Reshaping a minibinder against a DUF218 domain protein

The surface we are covering belongs to a DUF218 domain-containing protein from Chloracidobacterium. It is mostly helical, with nonpolar side chains set among glutamines and an arginine, and our 93-residue minibinder lays its first two helices across it.

Here is the target: MVIVPGHAICLRPDAPDLTADDAWALQPYQRGEGGCYLEHIREGIRWAAEDGHRWLVFSGGYTHREHPTRSEAESYRQVAEAQGWWHCREVAARTLTETFARDSYENLRFGLWRFYDALGAWPAEVFVVGWAFKQQRFQWHAAALGWPAERFHYIGVNNPPDLAAAQAGESQALRDFLADPHGRQGRLSAKRHARNPFGRQPPAHWQSLLPH

And here is the starting binder: MDREHLRTAIVYAERAAREIERTRNLQRAGQSYWGLAILLEFLAEHGVEPREARRLARIASRAFRRIISLRRAKRREARRYLRFLRKLERRLQ

The predicted pose of the binder on its target:
Amino acid sequence: MVIVPGHAICLRPDAPDLTADDAWALQPYQRGEGGCYLEHIREGIRWAAEDGHRWLVFSGGYTHREHPTRSEAESYRQVAEAQGWWHCREVAARTLTETFARDSYENLRFGLWRFYDALGAWPAEVFVVGWAFKQQRFQWHAAALGWPAERFHYIGVNNPPDLAAAQAGESQALRDFLADPHGRQGRLSAKRHARNPFGRQPPAHWQSLLPH
Amino acid sequence: MDREHLRTAIVYAERAAREIERTRNLQRAGQSYWGLAILLEFLAEHGVEPREARRLARIASRAFRRIISLRRAKRREARRYLRFLRKLERRLQ
Repeated sequence: MVIVPGHAICLRPDAPDLTADDAWALQPYQRGEGGCYLEHIREGIRWAAEDGHRWLVFSGGYTHREHPTRSEAESYRQVAEAQGWWHCREVAARTLTETFARDSYENLRFGLWRFYDALGAWPAEVFVVGWAFKQQRFQWHAAALGWPAERFHYIGVNNPPDLAAAQAGESQALRDFLADPHGRQGRLSAKRHARNPFGRQPPAHWQSLLPH
Repeated sequence: MDREHLRTAIVYAERAAREIERTRNLQRAGQSYWGLAILLEFLAEHGVEPREARRLARIASRAFRRIISLRRAKRREARRYLRFLRKLERRLQ
């Protein structure tokens, strides 16, 4: 399974310039990042295309109050359609959207559950394709879920234009998840609440830990 | 703190150190050292057995010395982390 974590909602998936800020529902710190998200989508598709048994999961919920009908995951799939899947159209039939995730931990947890519900089995291998600077955080999430390290692969595609600012925030986020692996308390819980303005709940069985 | 969580943090500290030693990409090495430093701070705060602490200190010292050799711009930062590791070793003994 290949997971592409969402970072923003694409408002105009068929826009002539998907690097333009107005193509995306961006927070101020995400200015200029749209082109990086486009590369995450392309690389996720490329990794899924390398093996005909690999499924692709776009993961990210309805995270923006101003956009009640758009999830990050569904908008990423719409970008893939508008780009003709970068000539890897066979991947479309092996692509799922996971629309409940509110943070990086839930991208992995709910991505795995979405795969299980669709296919009736856990994936043999997990590939997470996204920000290069987030590698240690995702490795920690896999460990917190009980996912074997040898079956987990992180593919760092790129970094944001302001890497120094991203690394400062990453240091705090990794410390928070080290102390609270499931993100149930403090700043992590507050961010989850803020990223779920519509009060959506995943299937109840997604609250279980993953395979042992 | 759960003993399993501390074991997991040790495993990922080792993986971060191995990535720093193996990579020829200076950007990837630089990213992995931030994760390693944070994992070592976490382990120092929660404590590890002295044998594990000595093993981690050796592994991390090699990784930070490789950062010094790979990037002149990162040399001062890497030396700060080597001093931090020496302090960490004394606290974990």

Every structure, and every gain, loss or lack of change in binding, is a computational estimate rather than a measurement. Each variant is built on the baseline, the best design so far, and replaces it only by doing better. All substitutions are in the binder.

1. Adding Glu19Lys, Gly35Ala and Phe42Gln to the binder should make binding weaker. In the baseline, Glu19 hydrogen-bonds to target Gln135, Gly35 skims target Gln136 and Leu174, and Phe42 rests against target Leu178. The variant cannot be placed reliably, so the charge reversal, the added methyl and the lost ring all remain suspects.

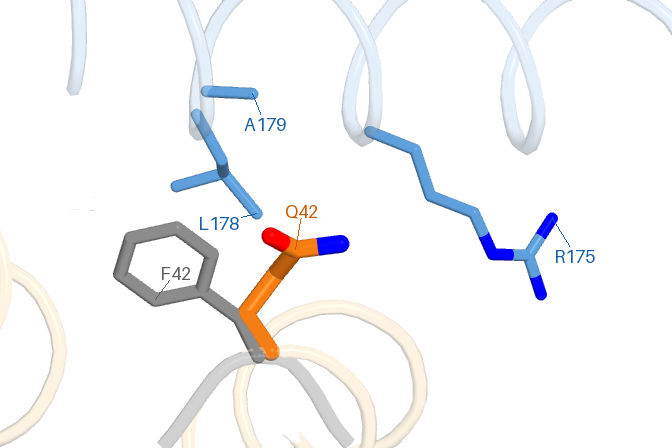
Phe42Gln, overlaid on the baseline pose near target Arg175, Leu178 and Ala179, with the old side chain gray, the new one orange and target residues blue. These views use one predicted model apiece and draw its polar contacts as dashes; some don't hold up in repeat predictions, and the text doesn't count them.

2. The Ala9Ser, Tyr12Ala, Ile38Thr variant is predicted to bind the target worse. On the target, Ala9 meets Trp140, Tyr12 covers Gln139 and Ala143, and Ile38 lies along Ser171, Leu174 and Arg175. The new pose is uncertain, but smaller or more polar side chains plausibly bury less nonpolar surface.

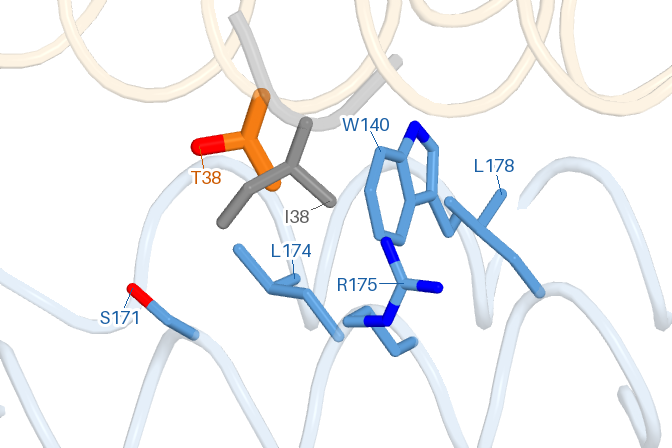
Ile38Thr beside target Ser171, Leu174, Arg175 and Leu178.

3. The combination of Gln31Met, Trp34Ala and Pro50Arg is likely beneficial for binding. Met31 keeps the glutamine's contacts with target Ala132 and Phe133. Ala34 settles against target Gln167, which the tryptophan only grazed, and binder Gln27 reaches target Leu163. Arg50, in helix 3, has no lasting target contact. Removing bulk may let helix 2 sit closer, though we cannot divide the credit. All three substitutions enter the baseline.

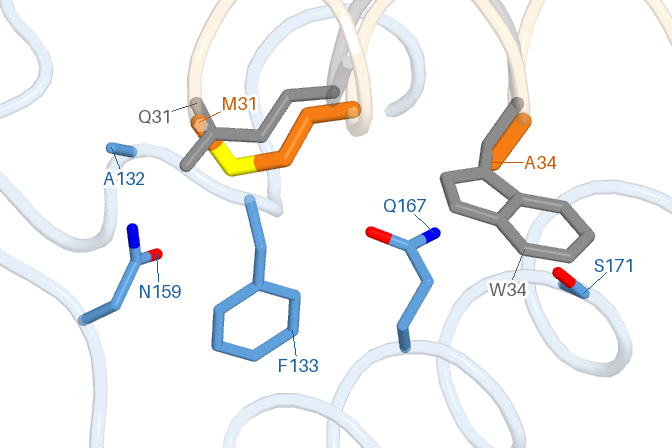
Gln31Met and Trp34Ala with target Ala132, Phe133, Asn159, Gln167 and Ser171.

4. Consider Arg15Gln, Ala16Lys and Ile38Tyr, which together are expected to worsen binding sharply. Arg15 and Ala16 only brush target Ala149 and Gln136, respectively, while Ile38 sits squarely against a target helix. No dependable pose emerges. Lysine or tyrosine may need more room than is available.

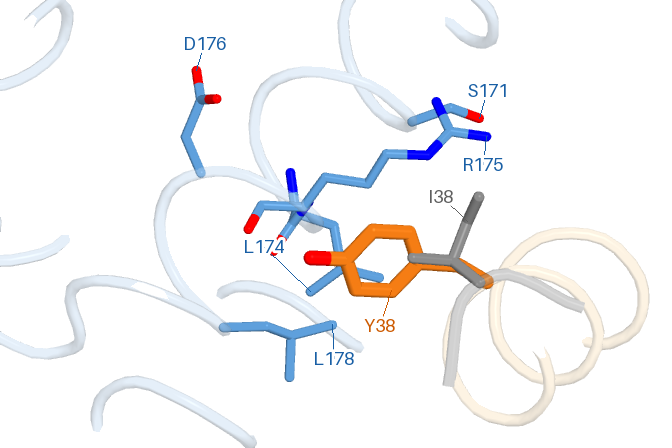
Ile38Tyr, overlaid on the baseline pose near target Ser171, Leu174, Arg175 and Leu178.

5. Consider Leu39Glu. Relative to the baseline, predicted affinity is greatly lowered. Leu39 makes a leucine-to-leucine contact with target Leu178, and the variant has no trustworthy placement. This time a single substitution is responsible. A carboxylate here would probably have to shed water with no opposite charge to repay the cost.

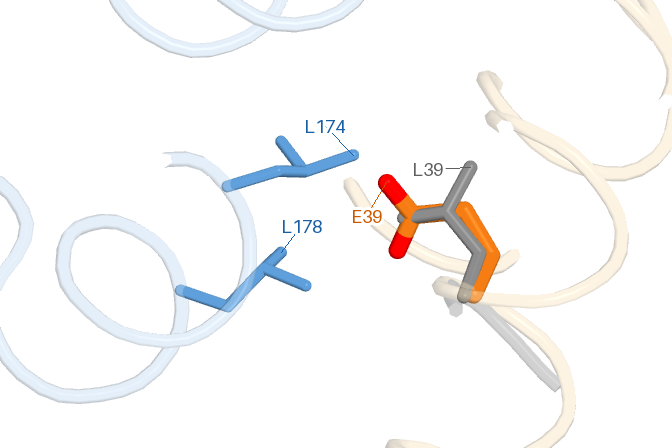
Leu39Glu, overlaid on the baseline pose beside target Leu174 and Leu178.

6. Adding Tyr12Lys, Arg15Phe and Phe42Trp should make binding much weaker. Tyr12 lies against target Gln139 and hydrogen-bonds to its backbone, Arg15 is peripheral, and Phe42 covers target Leu178. With the new pose unresolved, we can only suspect the charge at 12 or the larger ring at 42.

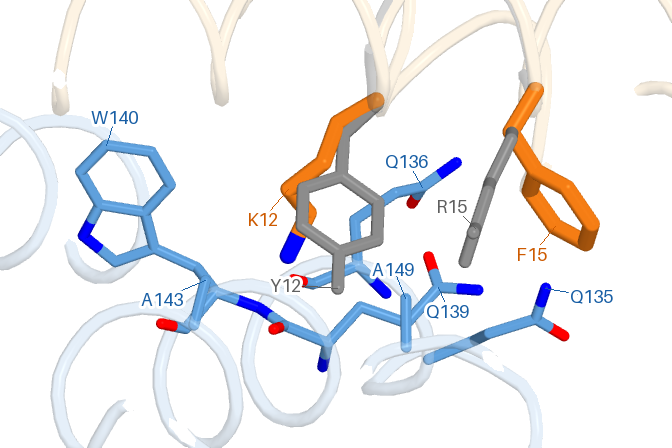
Tyr12Lys and Arg15Phe, overlaid on the baseline pose near target Gln139, Trp140, Ala143 and Ala149.

7. The Ser32Tyr variant is predicted to bind about as well as the baseline. The serine hardly reaches target Gln136, whereas the tyrosine leans on it and hydrogen-bonds to target Gln135. Those new contacts may simply replace equally good ones with water. We keep serine.

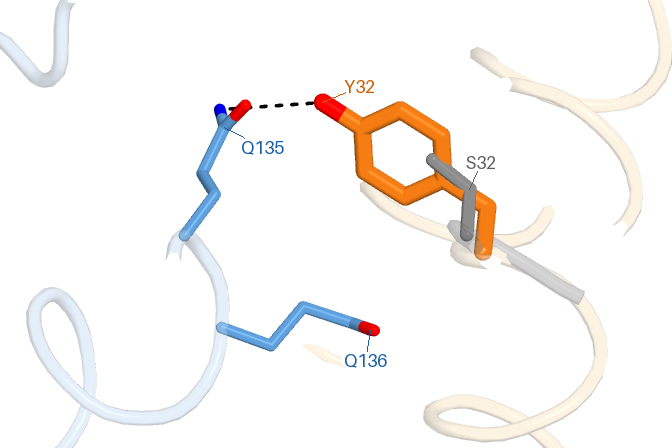
Ser32Tyr beside target Gln135 and Gln136.

8. Tyr12Phe is likely to be highly beneficial for binding. Removing the hydroxyl gives up the hydrogen bond to the backbone of target Gln139, and binder Thr8 loses contact with target Ala143. But the ring stays against Gln139 and now also meets target Trp140. I read this as a site that values nonpolar contact above that hydrogen bond. Phe12 joins the baseline.

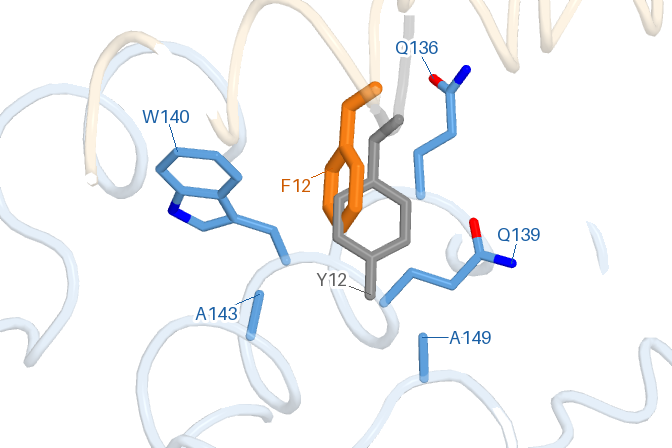
Tyr12Phe among target Gln136, Gln139, Trp140 and Ala143.

9. Consider Arg15Thr, Leu39Phe and Glu41Trp, a set expected to worsen binding severely. Arg15 contacts the target only lightly, but Leu39 fits against target Leu178 and Glu41 forms a salt bridge with target Arg175. The variant's placement is unreliable. Tryptophan cannot supply that charge pair, and phenylalanine may crowd the leucine's spot.

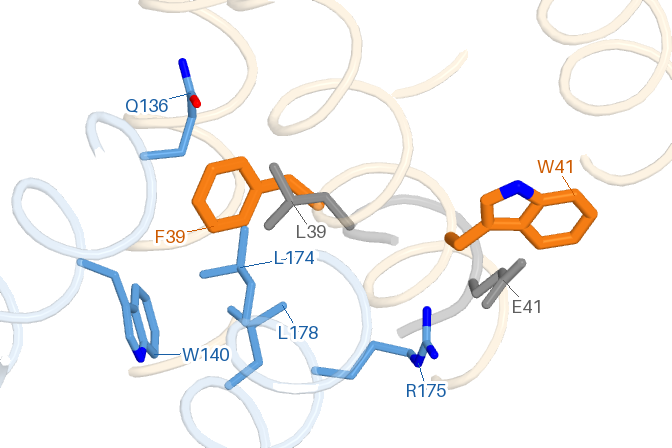
Leu39Phe and Glu41Trp near target Leu174, Arg175 and Leu178.

10. Consider His5Ser. Predicted affinity is neither appreciably raised nor lowered. The histidine rests on target Pro181, while the shorter serine merely grazes target Trp140. The histidine's contact therefore seems to contribute little, and the baseline stands.

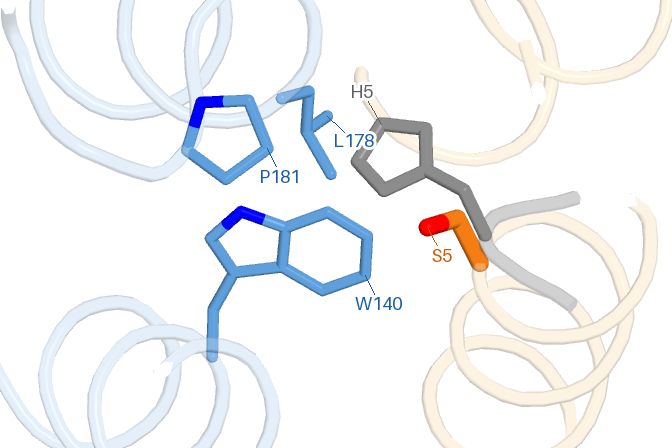
His5Ser near target Trp140, Leu178 and Pro181.

11. Adding Ala9Glu, Leu39Arg and Phe42Asn should make binding far weaker. Ala9 touches target Trp140, and Leu39 and Phe42 share target Leu178. All three nonpolar side chains become charged or polar, and no credible pose remains. This fits our reading of Leu39Glu, although the arginine is not tested alone.

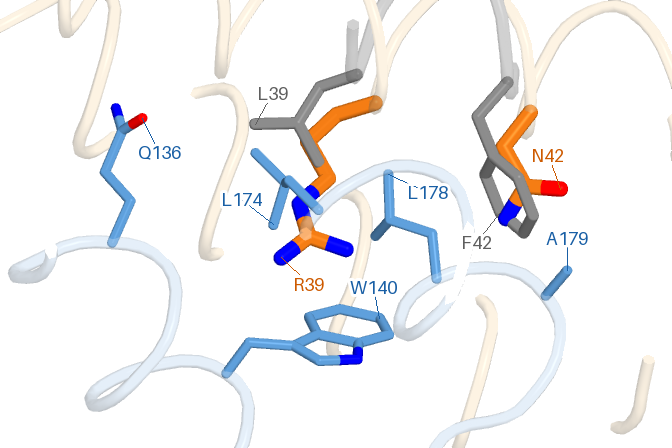
Leu39Arg and Phe42Asn, overlaid on the baseline pose near target Trp140, Leu174 and Leu178.

12. The Ala9Ile, Ala34Gln, Ile38Tyr variant is predicted to bind much worse. The original residues already touch the target at Trp140, Gln167 and the stretch around Leu174, respectively, and each replacement is larger. Crowding is a reasonable guess, but the pose is too uncertain to locate a clash.

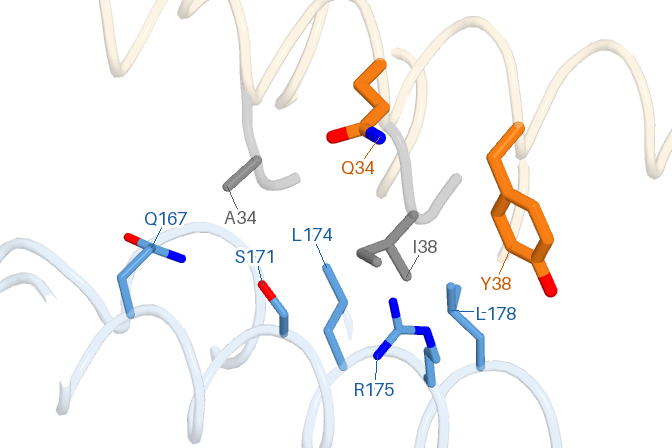
Ile38Tyr and Ala34Gln, overlaid on the baseline pose near target Gln167, Ser171, Leu174 and Arg175.

13. Arg28Lys is likely neutral for binding. Neither side chain holds a persistent contact with the target, and the positive charge is preserved, so the interface has little to respond to. Arginine stays.

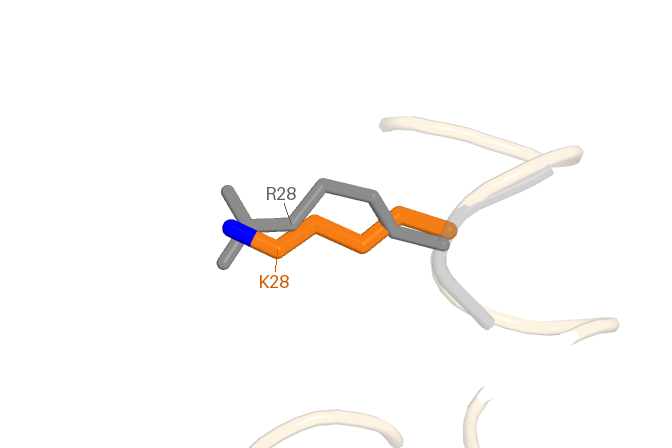
Arg28Lys, with no target residue close enough to be drawn.

14. Consider His5Lys, Phe12Ile and Met31Glu, which together are expected to improve binding. Lys5 spans target Trp140 as well as Pro181. Ile12 keeps target Gln139 and Trp140 and adds Gln136. Glu31 retains target Ala132 but trades Phe133 for Asn159, to which it hydrogen-bonds.

Their neighbors respond too. Binder Ala16 meets target Gln136, Glu19 hydrogen-bonds to target Gln135, and the Gly30 backbone bonds to target Gln167, while Ala9 lets go of target Trp140 and Gln27 leaves target Asn159 and Leu163. This looks like a reseating of both helices, which no single substitution can claim. All three enter the baseline.

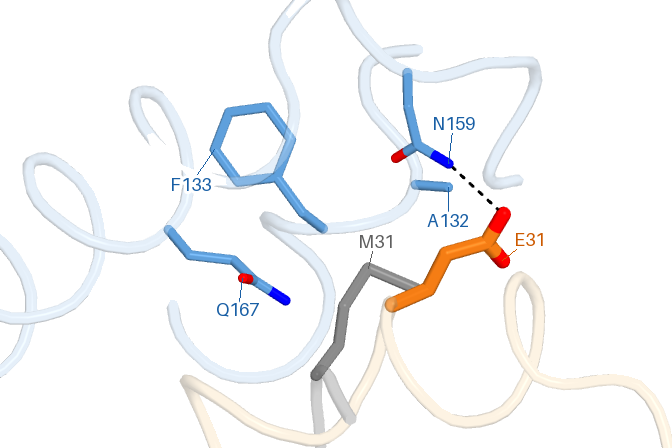
Met31Glu with target Ala132, Phe133, Asn159 and Gln167.

15. Consider Lys5His, Ile12Phe and Ala34Phe. Relative to the baseline, predicted affinity is greatly lowered. His5 keeps target Pro181 but loses Trp140, Phe12 exchanges target Gln136 for Ala143, and Phe34 extends beyond target Gln167 to Glu170 and Ser171. New contacts appear, including a salt bridge from binder Glu45 to target Arg175. Yet Ala16 leaves target Gln136, Gly30 loses its bond to target Gln167, and Glu31 sits less snugly against target Asn159. The additions apparently cannot repay these losses.

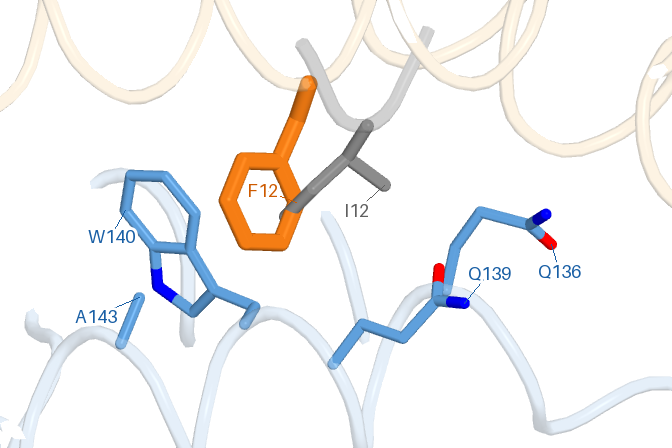
Ile12Phe among target Gln136, Gln139, Trp140 and Ala143.

16. Adding Ala34Phe alone should make binding weaker. The ring again touches target Gln167, Glu170 and Ser171, where alanine touches just Gln167. But the hydrogen bonds from binder Gly30 to Gln167 and from Ser32 to target Gln136 disappear, as does the close fit of Glu31 against target Asn159. Bulk probably props helix 2 away, consistent with the earlier gain when Trp34 was among the residues replaced.

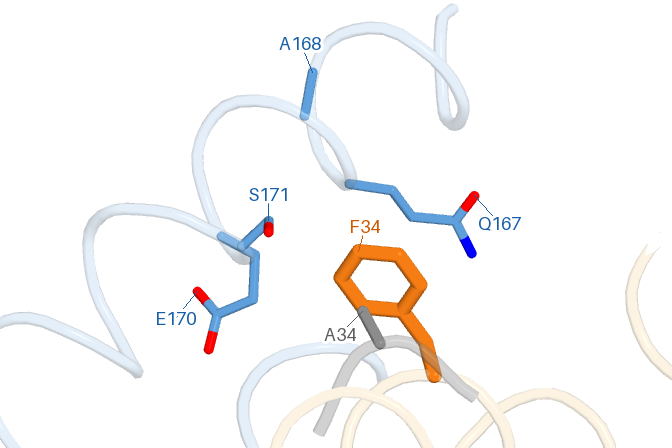
Ala34Phe beside target Gln167, Glu170 and Ser171.

17. The Lys5His variant is predicted to bind worse. Histidine here reaches target Trp140 and Pro181, just as lysine does, and binder Thr8 and Gln27 regain target Ala143 and Leu163. Still, Gly30, Glu31 and Ser32 suffer the same losses as with Ala34Phe. The local contacts do not explain this. Perhaps lysine supports the overall seating in a way that histidine, earlier interchangeable with serine, does not.

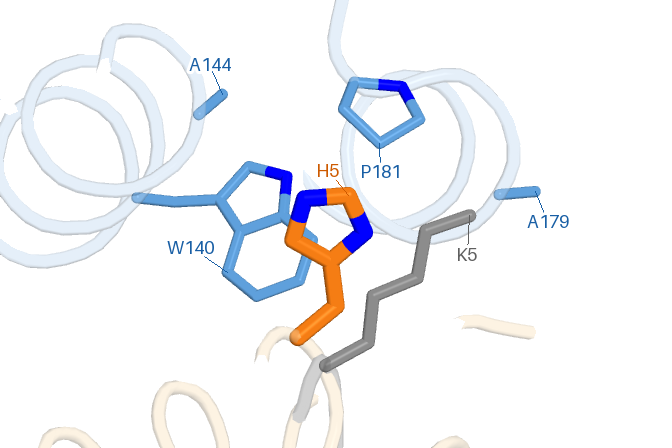
Lys5His near target Trp140, Ala179 and Pro181.

Our best design is therefore variant 14, carrying His5Lys, Tyr12Ile, Gln31Glu, Trp34Ala and Pro50Arg. It has a confidently modelled interface and is predicted to bind far better than the start.

Its sequence is: MDREKLRTAIVIAERAAREIERTRNLQRAGESYAGLAILLEFLAEHGVERREARRLARIASRAFRRIISLRRAKRREARRYLRFLRKLERRLQ

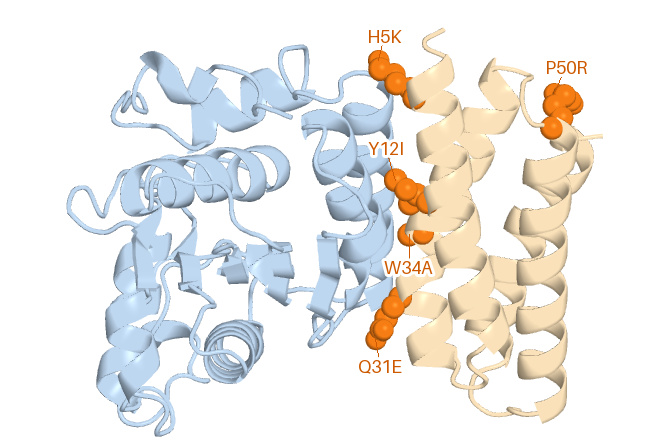
The whole final complex, with the target pale blue, the binder pale orange and side chains that differ from the start as orange spheres.

So what does this target want? On helix 1, the predictions favor a nonpolar residue at binder position 12, against target Gln139 and Trp140: phenylalanine over tyrosine, with isoleucine serving in the best combination. They prefer lysine to histidine at 5. On helix 2, they favor a small residue at 34 and keeping Ile38, Leu39 and Phe42 over target Leu174 and Leu178, although only Leu39 among those three is tested alone.

Around that core, the favored design has polar partners, binder first: Glu19 with Gln135, Glu31 with Asn159, Ser32 with Gln136, Glu41 with Arg175, and the Gly30 backbone, Arg80 and Tyr81 with Gln167. The predictions argue against charge at 39, a large ring at 34, and several simultaneous changes in size or polarity within the core. Above all, they favor side chains that let their neighbors keep their contacts, even over ones that touch more of the target.